# Fitting a minibinder to a DUF835 protein

This site poses a problem of mixed chemistry: a binder must cover aromatic and aliphatic side chains while accommodating the charges, hydroxyls and backbone groups beside them. The target is a DUF835 domain-containing protein from Methanomicrobiales, and the binder is a helical, 63-residue minibinder. All structures and binding outcomes here are computed, and none comes from an assay.

Target sequence: MEFDLHPAVTLRTGTFSAVIAPDDVVLAGLNDNPVLQRFLFLFISGNYSRLLAGINRRSVNIEVRRAFTAFQLLTILRESYHTIIFVEHDPSLYDDARDVVDAVGSALHDAGQSSLVVLYSPQPDQAFDEIARFAHRVFHIAPQTPLPSATRNPRRGTVRRRRSLPAGQTTLEGI

Starting binder: MSPIEFLIQMKAAEGKQIAIEKNLTVQEAYRLFLKLAEDLSGEDKKRLMKKVFPFLIKLDEQQ

This is the structural model for those sequences.
Amino acid sequence: MEFDLHPAVTLRTGTFSAVIAPDDVVLAGLNDNPVLQRFLFLFISGNYSRLLAGINRRSVNIEVRRAFTAFQLLTILRESYHTIIFVEHDPSLYDDARDVVDAVGSALHDAGQSSLVVLYSPQPDQAFDEIARFAHRVFHIAPQTPLPSATRNPRRGTVRRRRSLPAGQTTLEGI
Amino acid sequence: MSPIEFLIQMKAAEGKQIAIEKNLTVQEAYRLFLKLAEDLSGEDKKRLMKKVFPFLIKLDEQQ
């Protein structure tokens, strides 16, 4: 199973992804994806949540848990059987528990072997960066791209976005 | 195979069979598997639920 949280961010089961993005972008992605309402969804917040109030009554499948310590977060992650696990990062969990950061990263990675796991923060911090080293992917969504006006240069002078064909080659993929 | 692993496989097979025969939605199938898991310990419940993830994903794709 996979879905786009944003056009530049594809999330899938069996993957732990770290996401840095504005909270309105992530809320739009969470509220507008019907696939998230069909599967068991665990939302985990810490002492504070920027997102929880904006998640409307979307589905009876959404479970909300709060972790007030890094140890509680570890317990929740290790017990979870949800298909989708979304963790809103709270750096205050690590103020007196910096030695637990690697355990949290490992638990998120382990859950990501079967579940779709996300660690979200609106901005990075030291604990987030250390935990994100365990992620399969790290995404950083820019706040907004300015839209050009009607006076935009129609020539190709400043852009090199075209490529010669054929672009489909470098598929490497090893198996 | 251990007796508990066999029990988990039998519960998974039973739930998959019922979900197909009754044409259950993904959400109905989740509730069925949780009910089948109610007599399992927390770890064994987690093992059953994770074991059936591929089936649930396939069920969603067919609906």

Initially, binder helix 2 meets target Phe39 and Leu40, while helix 3 runs from target Tyr81 to Arg38. Each variant is compared with the working design, the best so far, and its mutations carry forward only if it improves on that design.

## Val26Phe

Q: Is Val26Phe predicted to lose or gain affinity relative to the working design?

A: It loses a great deal of predicted affinity. Binder Val26, on helix 2, rests against target Phe39, and with phenylalanine no reliable bound arrangement emerges. The ring probably needs more room than this spot offers.

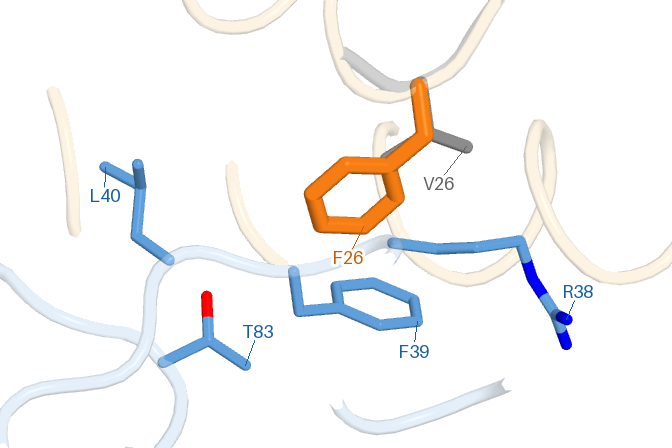
Val26Phe is laid onto the earlier pose, with the old side chain gray, the new one orange, and target Arg38, Phe39, Leu40 and Thr83 blue. Each close-up shows one of several predicted models, with close polar atoms joined by dashes; the text counts only contacts that most of the models share.

## Asp60Ile

Q: Does the Asp60Ile variant retain less predicted affinity than the working design?

A: Yes, it is predicted to retain less. Binder Asp60, on helix 3, forms a salt bridge with target Arg38 and touches Phe39. Isoleucine cannot pair with that charge, which may explain why the variant's placement is uncertain.

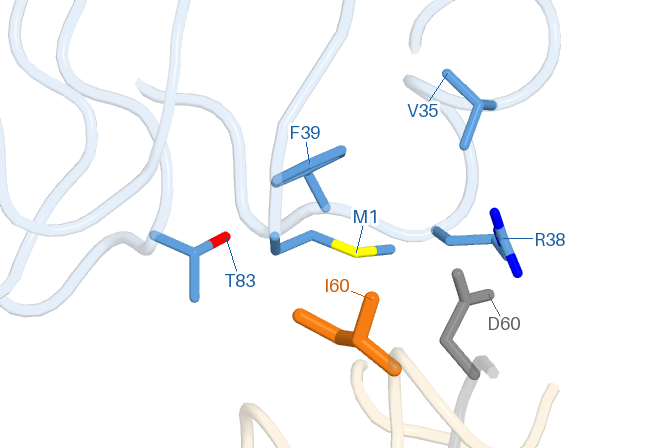
Asp60Ile is shown with target Arg38 and Phe39.

## Gly42Gln and Phe53Met

Q: Assume Gly42Gln and Phe53Met are introduced. Is binding predicted to drop?

A: No, it is predicted to rise, and both helix 3 mutations are kept. Binder Gly42 has no stable contact, whereas glutamine grazes target Glu79 and Tyr81. Binder Phe53 covers target Tyr81, His82, Thr83, Ser114 and Ser115; methionine settles mainly on Thr83 and Ser114. Binder Lys46 also leaves target Ser80. A flexible chain may fit better than a ring, but neither mutation is tested alone.

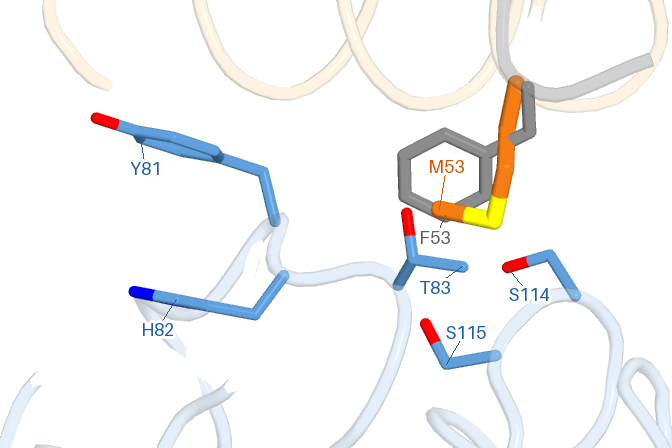
Phe53Met is shown with target Tyr81, Thr83 and Ser114.

## Met49Arg

Q: Does Met49Arg lose or gain modelled affinity?

A: It loses modelled affinity heavily. Binder Met49, on helix 3, lies against target Tyr81, and the arginine variant has no dependable pose. Partly burying a charge against that ring may cost too much.

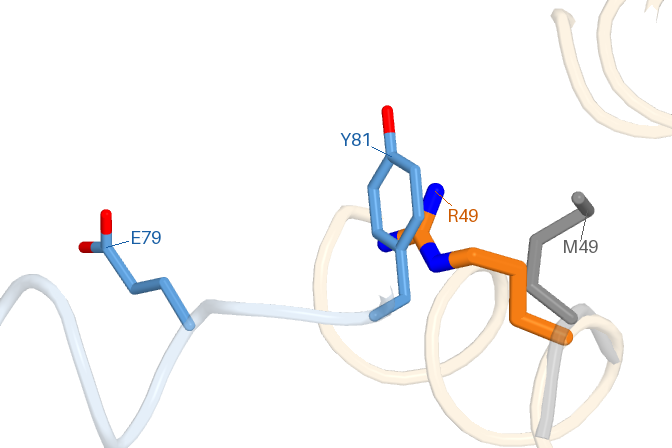
Met49Arg is laid onto the earlier pose beside target Glu79 and Tyr81.

## Lys46Leu and Ile57Phe

Q: Does the variant with Lys46Leu and Ile57Phe retain less computed affinity?

A: Yes, computed affinity is far lower. On helix 3, binder Lys46 hydrogen-bonds to the backbone of target Arg78 and touches Glu79, while binder Ile57 meets target Met1 and Thr13. The variant cannot be placed reliably. Leucine cannot make that bond and phenylalanine may crowd its neighbours, so either could be responsible.

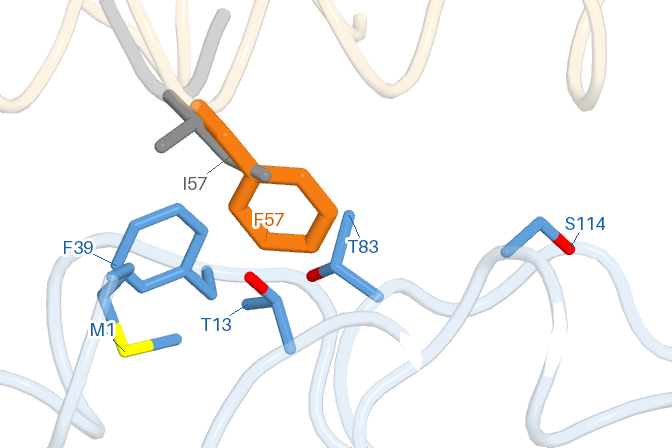
Ile57Phe is shown with target Met1, Thr13 and Phe39.

## Lys46Tyr

Q: Suppose Lys46Tyr is introduced. Is binding predicted to drop?

A: No, it is predicted to stay about level, and lysine remains. Tyrosine gives up the bond to target Arg78 but lies across Glu79, Ser80 and Tyr81. Broader packing plausibly offsets the lost bond.

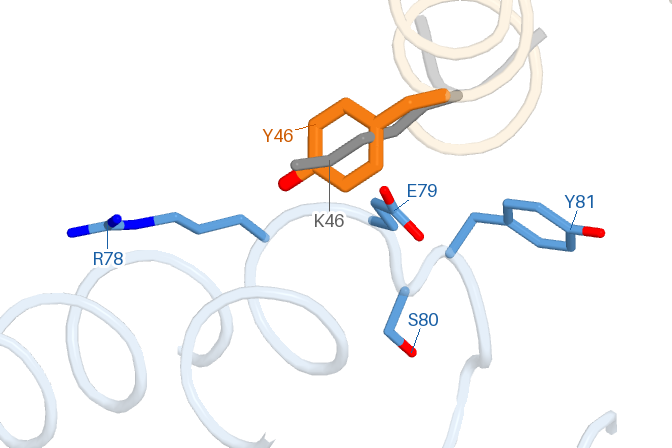
Lys46Tyr is shown with target Arg78, Glu79, Ser80 and Tyr81.

## Lys45Pro

Q: Is Lys45Pro expected to lose or gain affinity?

A: A large loss is expected. Binder Lys45 leans on target Tyr81, and with proline no convincing complex appears. Proline lacks a backbone amide hydrogen and probably distorts helix 3, which carries much of the interface.

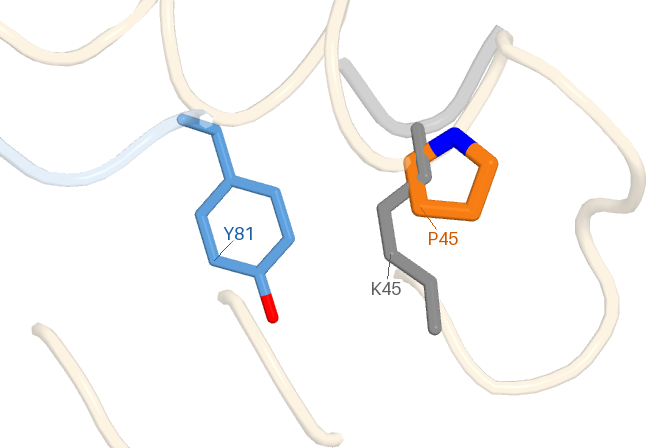
Lys45Pro is shown with target Tyr81.

## Tyr30Leu

Q: Does Tyr30Leu retain less predicted affinity than the working design?

A: Yes, it is predicted to retain less. Binder Tyr30, on helix 2, contacts target Phe39 and Leu40 and hydrogen-bonds to Thr83. Leucine keeps the packing without the bond, suggesting that a wholly nonpolar group suits this spot less well.

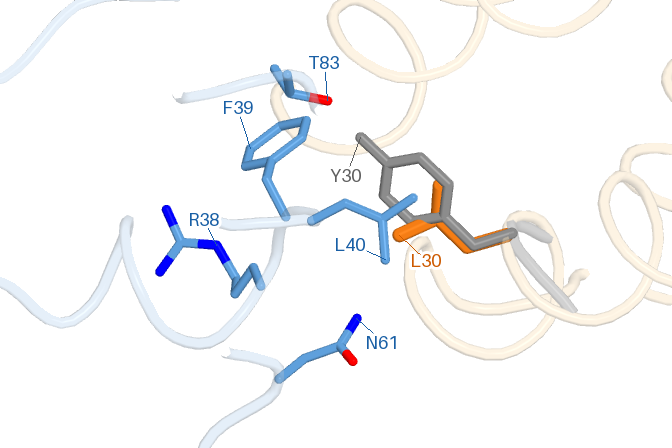
Tyr30Leu is shown with target Phe39, Leu40 and Thr83.

## Lys50Asn

Q: Assume Lys50Asn is introduced. Is binding predicted to drop?

A: No, it is predicted to rise, and this becomes the working design. Binder Lys50, on helix 3, hydrogen-bonds to target Ser114, which asparagine only brushes. Elsewhere, binder Gln42 now packs against target Glu79 and bonds to its backbone, binder Lys46 regains target Ser80, and binder Gln27 leaves target Arg38. The benefit may come from this resettling.

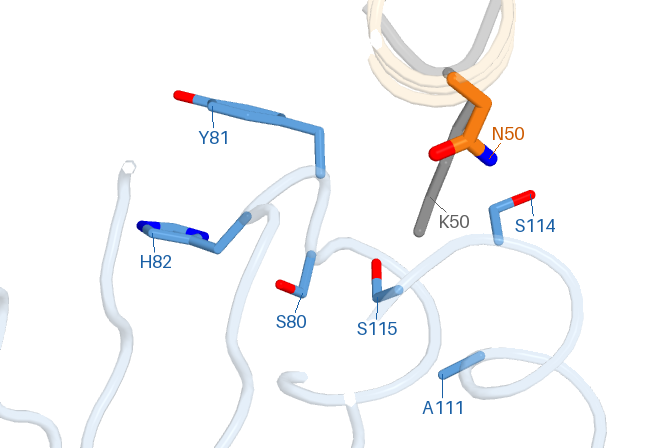
Lys50Asn is shown with target Ser114 and Ser115.

## Tyr30Asn

Q: Does Tyr30Asn lose or gain computed affinity?

A: It gains computed affinity and is carried forward. Asparagine keeps target Leu40 but gives up Phe39 and the Thr83 bond. Meanwhile, binder Gln27 regains target Arg38, and binder Leu34 reaches target Leu40. The bond is evidently dispensable here, and a small polar residue may let helix 2 settle in a way leucine does not.

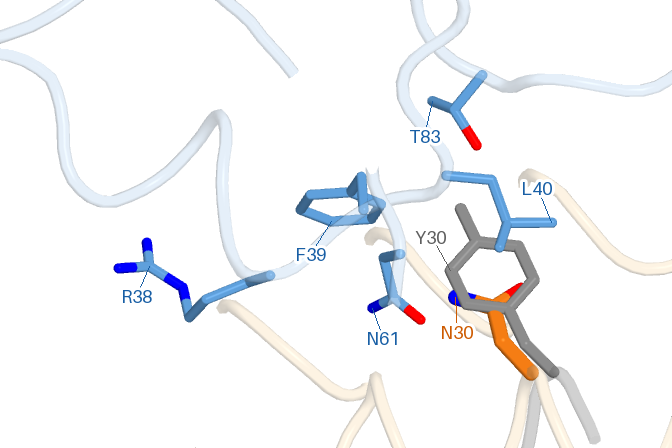
Tyr30Asn is shown with target Phe39, Leu40 and Thr83.

## Val26Ala

Q: Does Val26Ala retain less modelled affinity?

A: Yes, modelled affinity falls. Valine sits against target Phe39, whereas alanine merely skims Arg38. Alanine seems too short to cover the ring, just as phenylalanine seems too bulky.

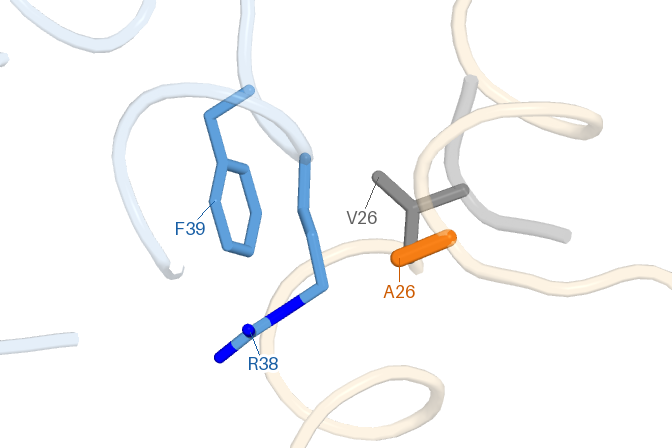
Val26Ala is shown with target Arg38 and Phe39.

## Arg31Lys and Met49Tyr

Q: Suppose Arg31Lys and Met49Tyr are introduced. Is binding predicted to drop?

A: Yes, it is predicted to drop. Binder position 31, on helix 2, has no lasting target contact either way. Binder Tyr49 keeps target Tyr81 and adds Leu40, and binder Asn50 bonds to target Ser114, but binder Gln42 loses its bond to target Glu79. The ring may shift helix 3, though the mutations' effects cannot be separated.

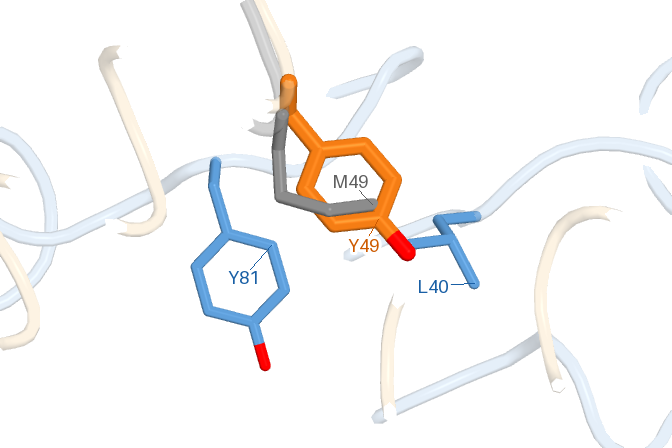
Met49Tyr is shown with target Leu40 and Tyr81.

## Phe6Ile and Leu56Ile

Q: With Phe6Ile and Leu56Ile, is affinity predicted to be lost or gained?

A: Neither: predicted affinity is about the same, so the pair is not kept. Binder position 6, on helix 1, stays off the interface. On helix 3, binder Ile56 presses on target Phe39, which leucine only grazes, but binder Ile57 loses that ring. One contact appears to replace another.

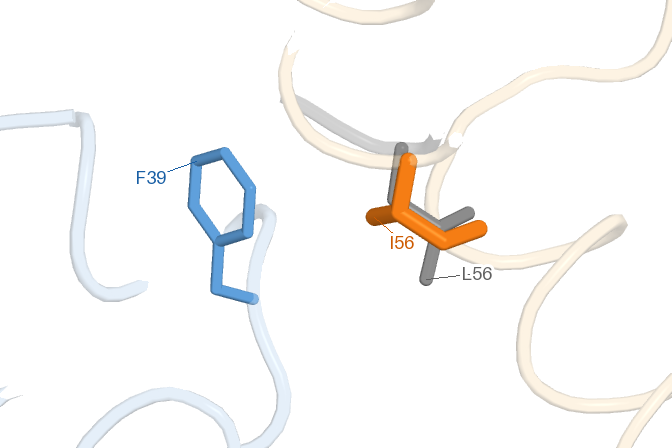
Leu56Ile is shown with target Phe39.

## Ala13Glu and Asn50Lys

Q: Does the variant with Ala13Glu and Asn50Lys retain less predicted affinity?

A: No, it is predicted to hold more, and both mutations are kept. The restored binder Lys50 hydrogen-bonds to target Ser114 and Ser115, replacing asparagine's faint touch. Binder Met53 and Asp60 lose packing against target Ser115 and Arg38, respectively. Binder position 13, on helix 1, has no steady contact before or after. Since removing Lys50 helps in an earlier variant, its bonds cannot simply take the credit: Glu13 or the changed background may matter.

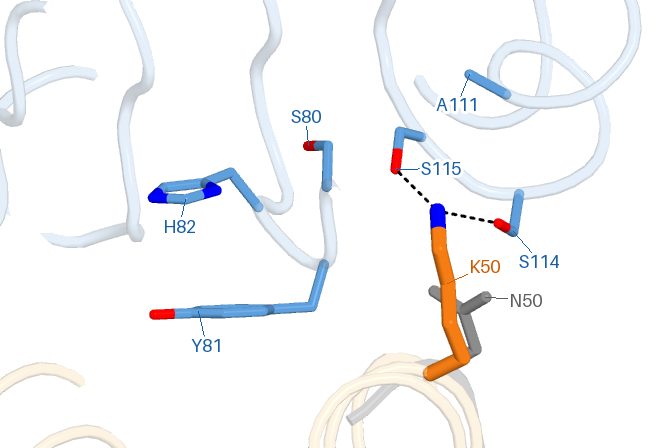
Asn50Lys is shown with target Ser114 and Ser115.

## Ile18Gln and Val26Ala

Q: Assume Ile18Gln and Val26Ala are introduced. Is binding predicted to drop?

A: Yes, a drop is predicted. Binder position 18, on helix 1, remains outside the interface. Alanine again trades target Phe39 for a glancing contact with Arg38, the likelier cause, even though binder Asp60 recovers its packing on that arginine.

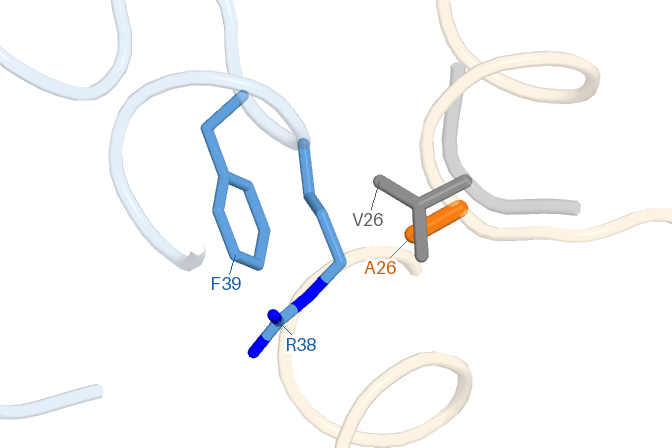
Val26Ala is shown with target Arg38 and Phe39.

## Val26Leu and Leu56Val

Q: Does combining Val26Leu and Leu56Val lose or gain computed affinity?

A: Computed affinity falls steeply. Binder Leu26 keeps target Phe39 and adds Arg38, binder Val56 grazes target Phe39 as leucine does, and binder Leu34 loses target Leu40. The longer residue at 26 may displace helix 2, but these contacts do not explain so large a loss, and either mutation could contribute.

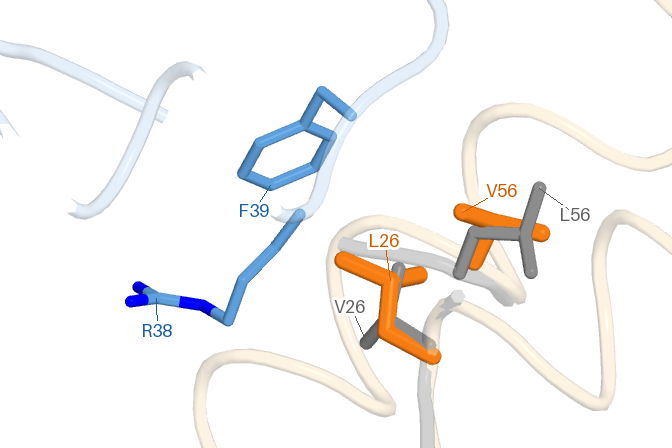
Val26Leu and Leu56Val are shown with target Arg38 and Phe39.

## Gln42Met and Lys45Arg

Q: Does the variant with Gln42Met and Lys45Arg retain less modelled affinity?

A: Yes, modelled affinity is lower. Methionine still touches target Glu79 but cannot make glutamine's hydrogen bond to its backbone. Arginine, like lysine, rests on target Tyr81. The missing bond is a plausible cause, although neither mutation is isolated.

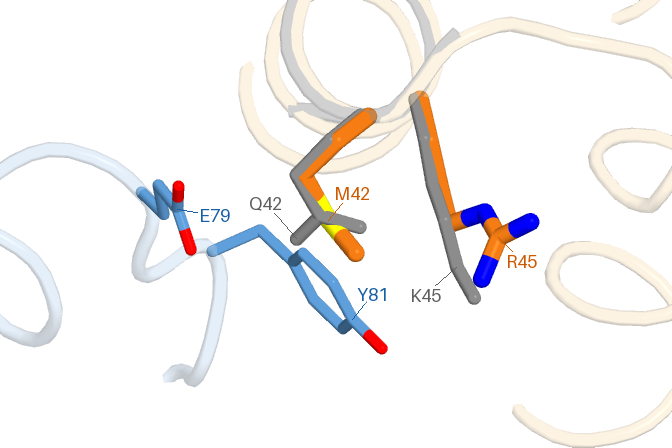
Gln42Met and Lys45Arg are shown with target Glu79 and Tyr81.

## Leu34Ser and Ile57Gly

Q: Suppose Leu34Ser and Ile57Gly are introduced. Is binding predicted to drop?

A: Yes, it is predicted to drop sharply. Binder Leu34, on helix 2, spans target Leu40 and Tyr81, and binder Ile57 covers target Met1, Thr13 and Phe39. The variant has no trustworthy pose. Both mutations remove hydrophobic surface, and glycine may also loosen helix 3.

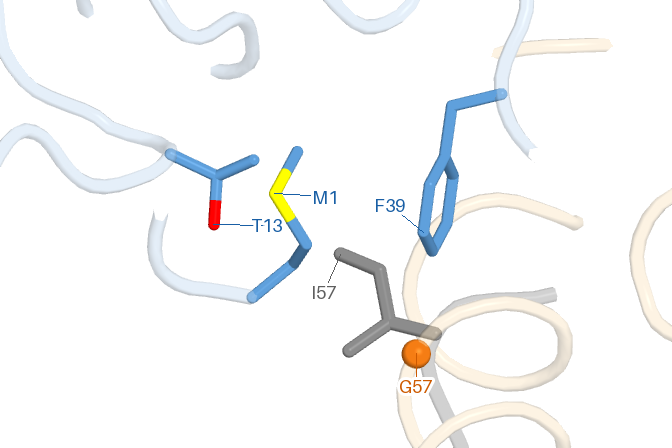
Ile57Gly is shown with target Met1, Thr13 and Phe39.

## Val26Ala with Glu13 and Lys50 in place

Q: In this working design, is Val26Ala alone predicted to lose or gain affinity?

A: It loses predicted affinity. Packing on target Phe39 again gives way to a faint touch on Arg38, so the alanine is unfavorable here even without Ile18Gln.

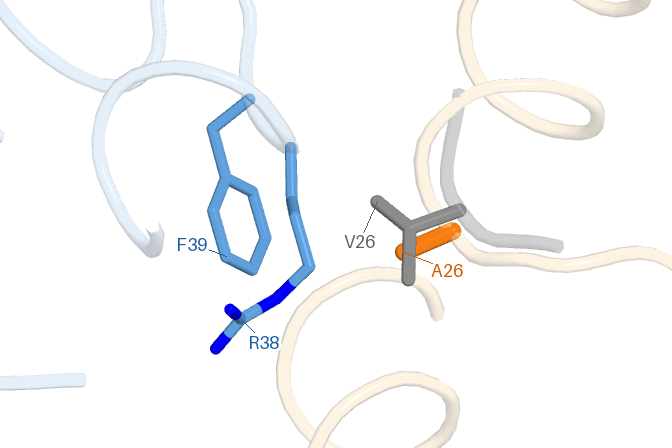
Val26Ala is shown with target Arg38 and Phe39.

## The resulting design and the target's preferences

The best design carries Ala13Glu, Tyr30Asn, Gly42Gln and Phe53Met, with position 50 back to lysine. Its predicted binding is far better than that of the starting design, and its interface is modelled with confidence.

Final binder: MSPIEFLIQMKAEEGKQIAIEKNLTVQEANRLFLKLAEDLSQEDKKRLMKKVMPFLIKLDEQQ

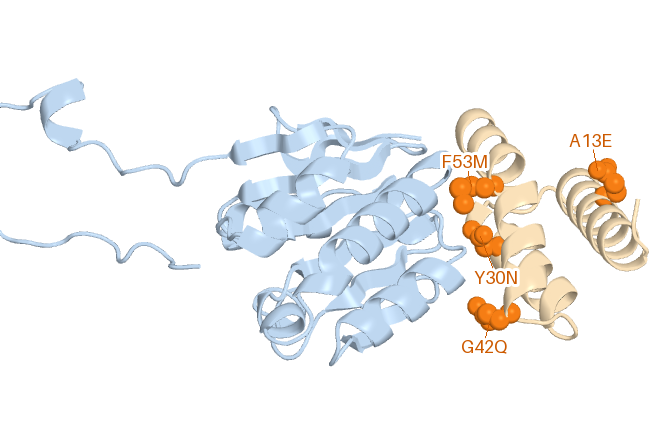
The final complex shows the target in pale blue and the binder in pale orange, with side chains that differ from the start as orange spheres.

The predictions favor closely fitted nonpolar packing: binder Val26 and Ile57 on target Phe39, binder Leu34 across target Leu40 and Tyr81, and binder Met49 and the long chain of Lys45 on that same tyrosine. Small, polar asparagine is preferred at binder position 30. Binder Met53, against target Thr83 and Ser114, is favored in combination with Gln42.

Around this packing, the favored design supplies polar partners. Binder Gln42 and Lys46 bond to the backbone of target Glu79 and Arg78, respectively, although tyrosine does about as well at 46. Binder Asp60 pairs with target Arg38. Binder Lys50 bonds to target Ser114 and Ser115, but its own benefit is uncertain.

The predictions argue against shrinking or enlarging binder Val26, and against leucine at 30, proline at 45, arginine at 49, a nonpolar replacement for Asp60, or trimming Leu34 and Ile57 together. Across these variants, fit appears to matter more than extra contacts.